User: How does this minibinder sit on its target, bacterial D-aminoacyl-tRNA deacylase?

Target: MRALIQRVHRAEVRCESGPVNRIGRGYLVLLGIHGQDGPEEVRALARRIATLRLMPDAKGVMNLGLLEMNGPSAGEHADGPEGQAGEVLLVSQFTLFADARRGRRPYYGNAAPPEMAIPLYEAMAAALRAEGVGVACGVFGDHMDLGIEADGPVTVLLDTDELSRQ

Starting design: GRPRRGRATVFLTIRFRPADSDSPEEIPFRSFILYRLRSLSPEEREAVEREALLLAALVIEQGAASGLEPVSVDIEIEYEELQ

Reply: The binder's second strand pairs with the target's strand at L146, I148 and A150, while binder R30 and R36 form salt bridges with target D145 and E149. Its helix lies across target L4, L30 and P153, and binder F16 and L68 meet target F97. All structures and outcomes here are predictions, untested by experiment. Each mutant is compared with the template, the best design so far.

User: What do I27R and S66N do together?

Reply: Binder I27 touches target A100, and S66 touches target F97 and R101. The mutant ranks far lower. R27 reaches target D99 and N66 hydrogen-bonds to target R101, but binder S31 and E51 lose hydrogen bonds to the target backbone, which may outweigh those gains.

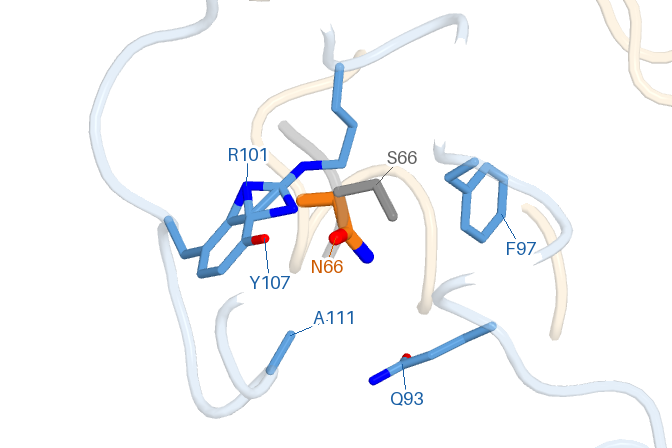
S66N near target Q93, F97 and R101, with the old side chain gray, the new one orange and target residues blue. These views use one predicted model apiece and draw its polar contacts as dashes; a bond that most other predictions lack is treated as absent in the text.

User: And L58G, in the helix?

Reply: Binder L58 rests against target L4. The edit is predicted to be helpful and enters the template. Glycine only grazes target L30, but binder Y35, E51 and L54 gain contacts with target G152, Q6 and T155, respectively. Perhaps the helix settles differently without leucine.

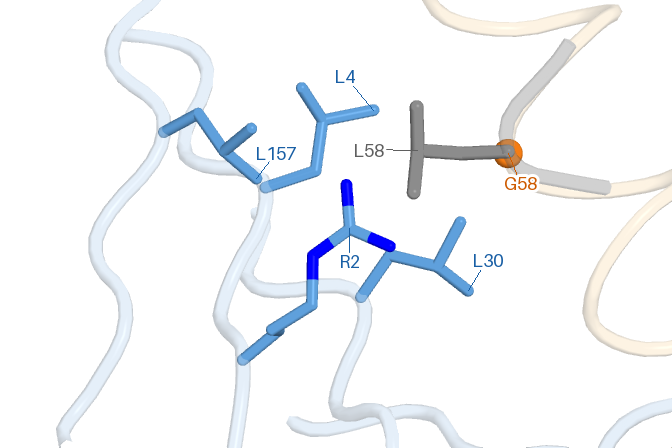
L58G beside target R2, L4, L30 and L157.

User: What about L54R?

Reply: Binder L54 now lies against target T155. This mutant is expected to be a much weaker binder. Arginine finds no lasting partner, and the binder moves, losing contacts with target G152 and P153. A long, charged side chain seems a poor substitute here.

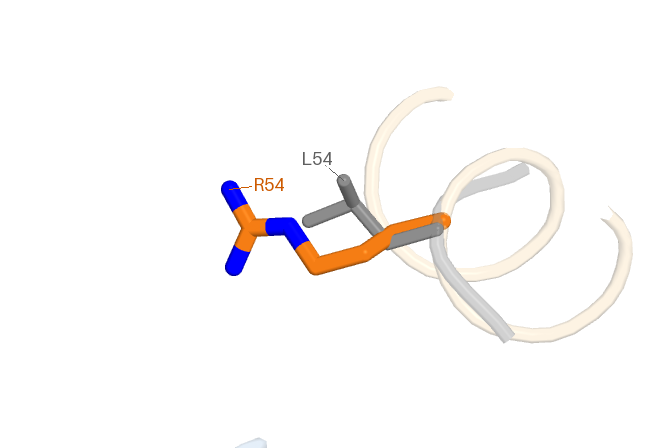
L54R, with the old binder overlaid on the new pose and no target residue near enough to show.

User: Suppose S66N comes with S31A?

Reply: Binder S31 hydrogen-bonds to the backbone of target L146, and S66 touches target F97. The pair ranks higher, and both edits are kept. A31 only brushes L146, while N66 keeps F97 and hydrogen-bonds to the backbone of target Q93. That bond may help, though neither edit is isolated.

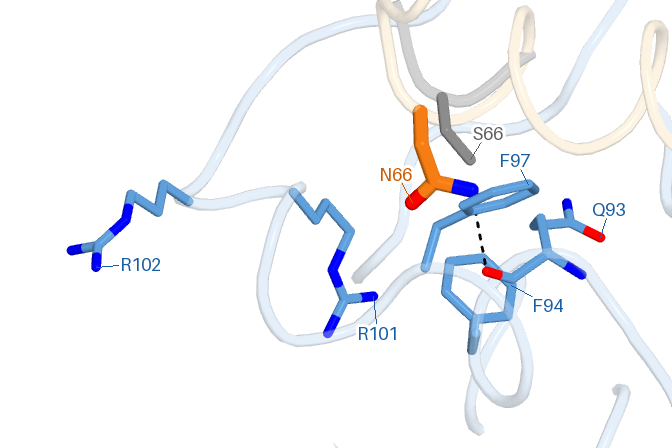
S66N among target Q93, F94 and F97.

User: How do S23D and F32R fare?

Reply: Binder S23, in a loop, has no regular partner; F32 pairs through its backbone with target L146 and I148. Together the edits are predicted to be harmful. The pairing survives and D23 forms a salt bridge with target R104, but the binder repositions, losing contacts with target Q6, G152 and P153.

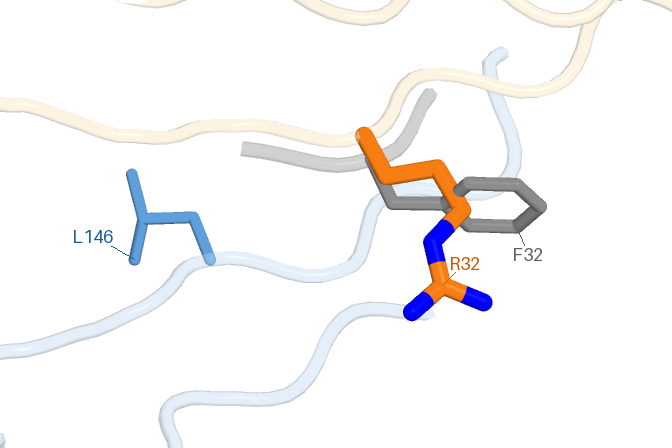
F32R next to target L146.

User: What happens with G58F?

Reply: Binder G58 just skims target L30. The ranking is essentially unchanged, so glycine stays. The ring contacts target L4, L30 and L157, but the binder shifts and loses contacts with target G152 and P153, plausibly cancelling the hydrophobic gain.

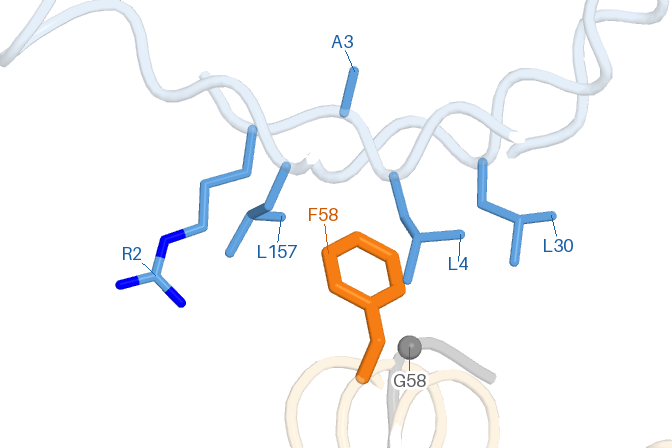
G58F facing target L4, L30 and L157.

User: And I27R with F32R?

Reply: Binder I27 has no consistent contact in this template, and F32 pairs with the target strand. A weaker binder is expected. R27 touches target F97 and the pairing persists, but the altered pose brings binder R36 near target R10, where like charges may repel.

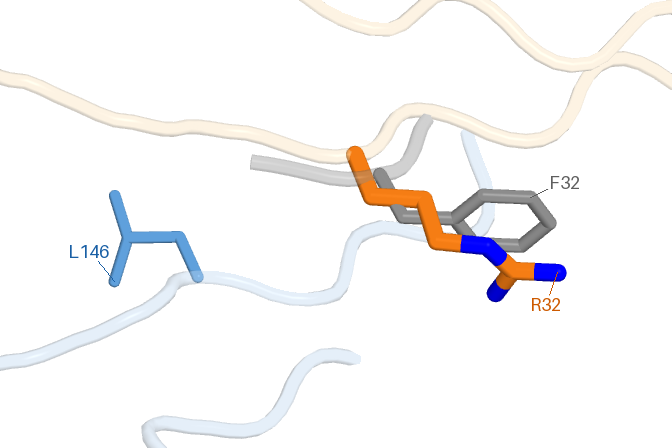
F32R alongside target L146.

User: What if I27R joins L54R and V71L?

Reply: Binder L54 touches target T155, while I27 and third-strand V71 have no stable partners. The combination ranks far lower. R27 forms a salt bridge with target E16, R54 hydrogen-bonds to the T155 backbone, and L71 stays unengaged. Contacts with target G152 and P153 disappear, echoing L54R alone.

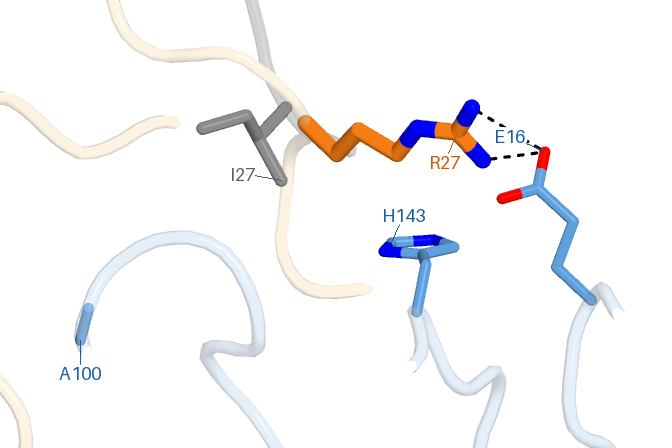
I27R near target E16, A100 and H143.

User: How about L37Y, L54F and N66H?

Reply: Binder L37 grazes target G152 and P153, L54 meets target T155, and N66 hydrogen-bonds to target Q93. This set is predicted to be harmful. Y37 and F54 keep similar contacts, but H66 moves to target F94 as the binder slides. Losing the Q93 bond may contribute.

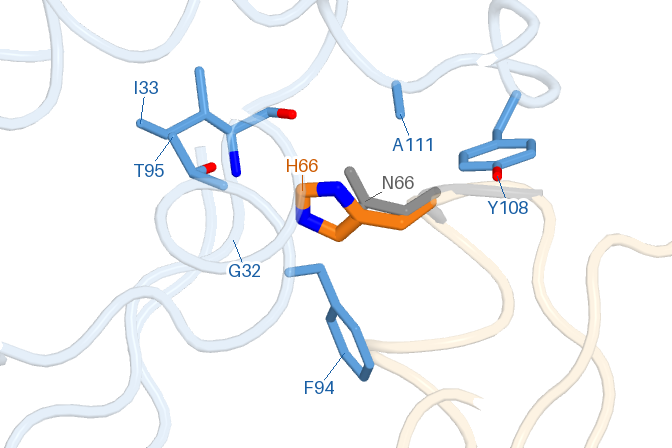
N66H near target F94, T95 and Y108, with the old binder overlaid on the new pose.

User: What does I27R do alone?

Reply: Binder I27 lacks a steady partner. The edit is predicted to be harmless, with no real gain, and is not kept. R27 forms a salt bridge with target D99, but the binder moves and its F16 and F29 leave target F97 and L96, an apparently even trade. This suggests F32R drives the loss when the two are paired.

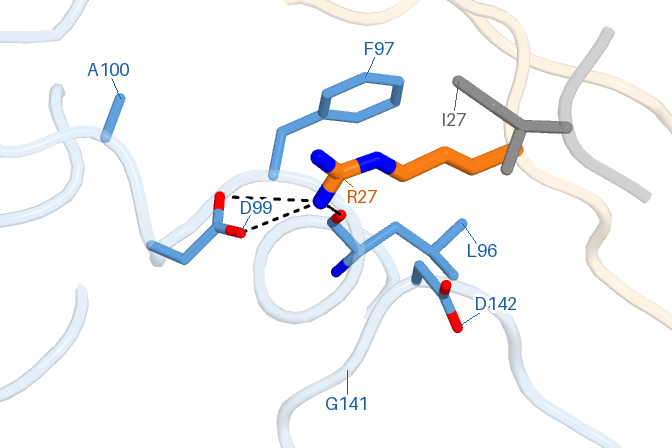
I27R among target L96, F97, D99 and D142.

User: And Y35V with N66Q?

Reply: Binder Y35 covers target A150, G152 and P153; N66 hydrogen-bonds to target Q93. The mutant ranks lower. Valine hardly reaches that patch, and the longer Q66 touches Q93 without the bond. Either loss could be responsible.

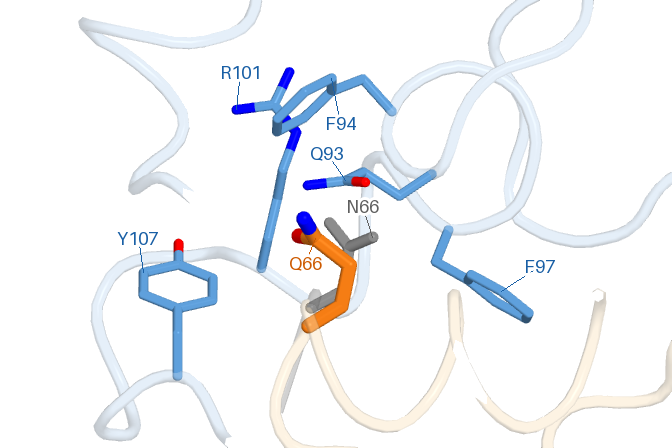
N66Q beside target Q93, F94 and F97.

User: What comes of F32Y, L55E and E69D?

Reply: Binder F32 pairs with the target strand, L55 brushes target L4, Q6, L30 and I148, and loop residue E69 touches target Y107. Predicted binding is much weaker. Y32 and E55 hydrogen-bond to target E12 and Q6, respectively, but D69 loses Y107 and the binder is displaced. Placing a charge near hydrophobic side chains at 55 may be costly.

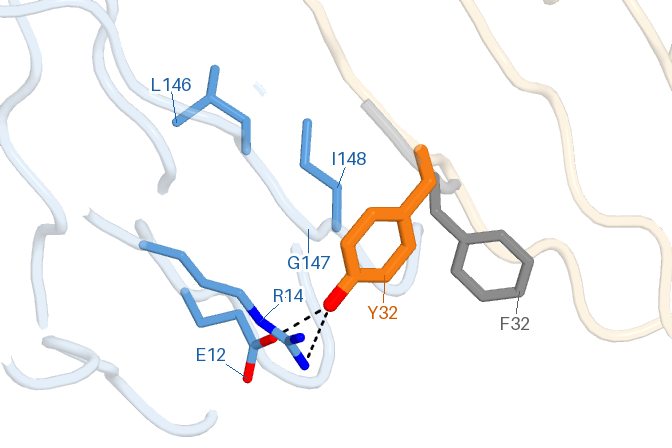
F32Y near target E12, L146 and G147.

User: What about A31I and P70I?

Reply: Binder A31 and P70 lightly touch target L146 and Y107, respectively. These edits rank lower. I31 presses against L146, I70 loses Y107, and contacts with target Q6, G152 and P153 go. Added bulk or the loss of proline's rigidity could explain the changed pose.

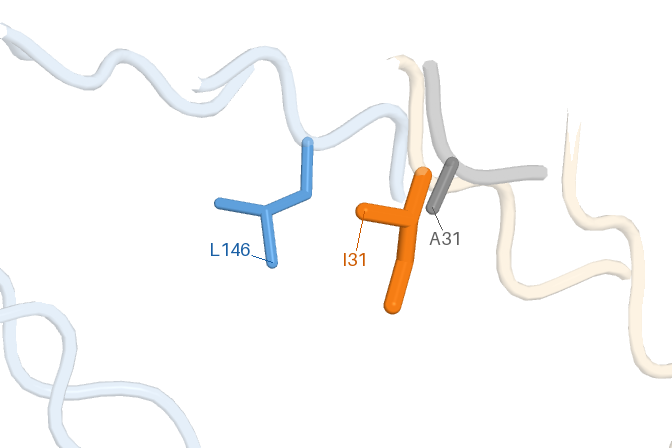
A31I against target L146.

User: And F29I, Y35M and G67Y?

Reply: Binder F29 rests on target L96 and L146, Y35 covers the patch around target P153, and G67 skims the target's R104–Y107 loop. The trio is expected to be a weaker binder. Y67 gains contact with that loop, but I29 switches to target F97 and M35 merely brushes target A150. The lost aromatic coverage may matter.

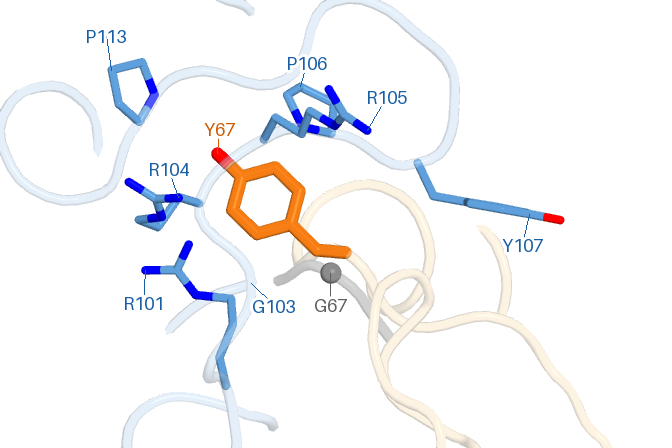
G67Y beside target G103, R105 and P106.

User: What if I27R, G58F and V71L are combined?

Reply: Binder I27 and V71 have no lasting contacts, and G58 grazes target L30. This mutant is expected to be a stronger binder and becomes the template. R27 hydrogen-bonds to target H143, F58 nestles among target R2, L4, L30, L31 and L157, and binder L55 gains hold on L4 and L30. The ring now fits without displacing the binder, which may explain the gain. L71 remains unengaged, and since I27R and G58F are each neutral alone, no single edit can be credited.

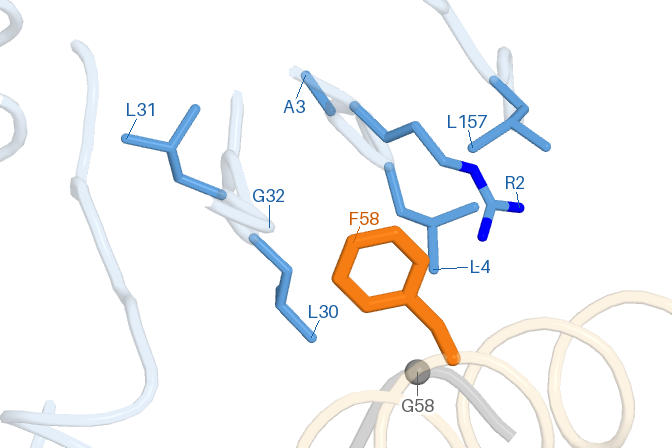
G58F among target R2, L4, L30, L31 and L157.

User: How do F32L and L37Y fare?

Reply: Binder F32 pairs with target L146 and I148, and L37 skims target G152 and P153. The result ranks lower. The pairing holds and Y37 leans on P153, but binder A47 loses P153 and E51 loses target Q6 and V154. Tyrosine might crowd the helix, though the edits cannot be separated.

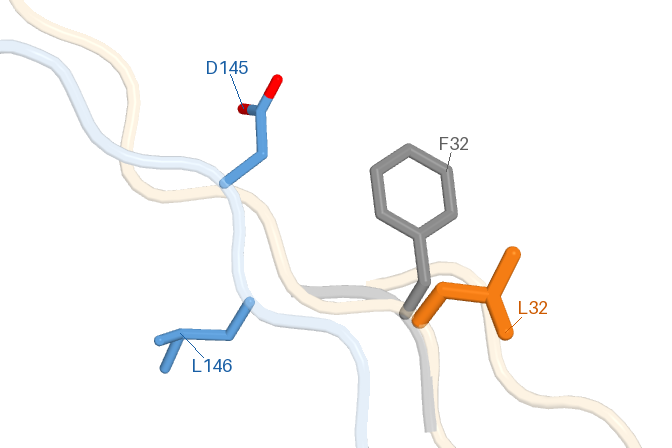
F32L next to target D145 and L146.

User: And F29V?

Reply: Binder F29 contacts target L96 and L146. The ranking hardly moves, and the template stays. Valine keeps L96 and trades L146 for target F97, so a smaller hydrophobic residue seems tolerable.

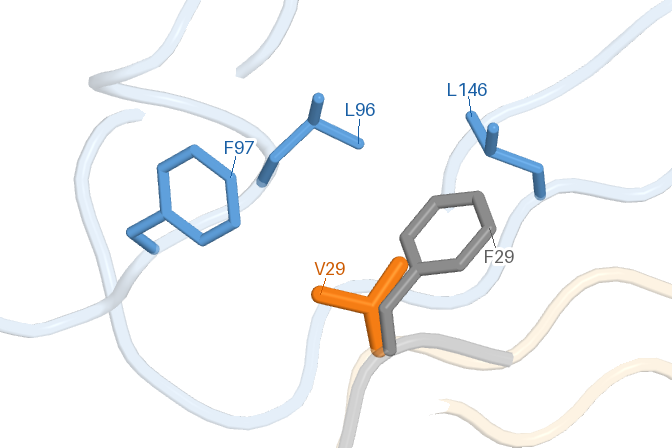
F29V near target L96, F97 and L146.

User: Which design comes out best?

Reply: The one carrying I27R, S31A, L58F, S66N and V71L. It ranks far higher than the start, with a confidently predicted interface.

Final design: GRPRRGRATVFLTIRFRPADSDSPEERPFRAFILYRLRSLSPEEREAVEREALLLAAFVIEQGAANGLEPLSVDIEIEYEELQ

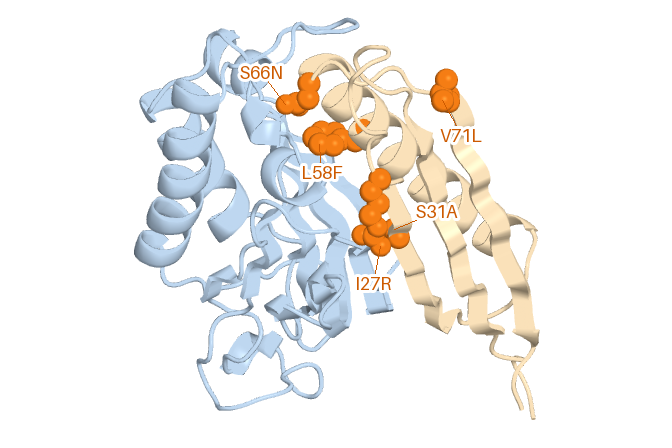
The final complex, target pale blue and binder pale orange, with side chains changed from the start as orange spheres.

User: What does this target want from a binder?

Reply: The predictions favor backbone pairing of binder R30, F32 and L34 with target L146, I148 and A150, flanked by salt bridges from binder R30 and R36 to target D145 and E149. They favor binder Y35 and A47 over target P153, binder E51 hydrogen-bonding to target V154 and T155, and leucines at binder 54 and 55.

On the target's hydrophobic L4, L30 and L157 patch, binder F58 is favored over glycine only alongside R27 and L71. Binder 29 suits phenylalanine or valine against target L96, and the small A31 is favored together with N66, which meets target Q93.

The predictions disfavor arginine at binder 54 and, less certainly because other edits accompany them, a charge at 55 or replacing F32 or Y35. New salt bridges or hydrogen bonds do not appear to pay when the binder slips off target G152 and P153.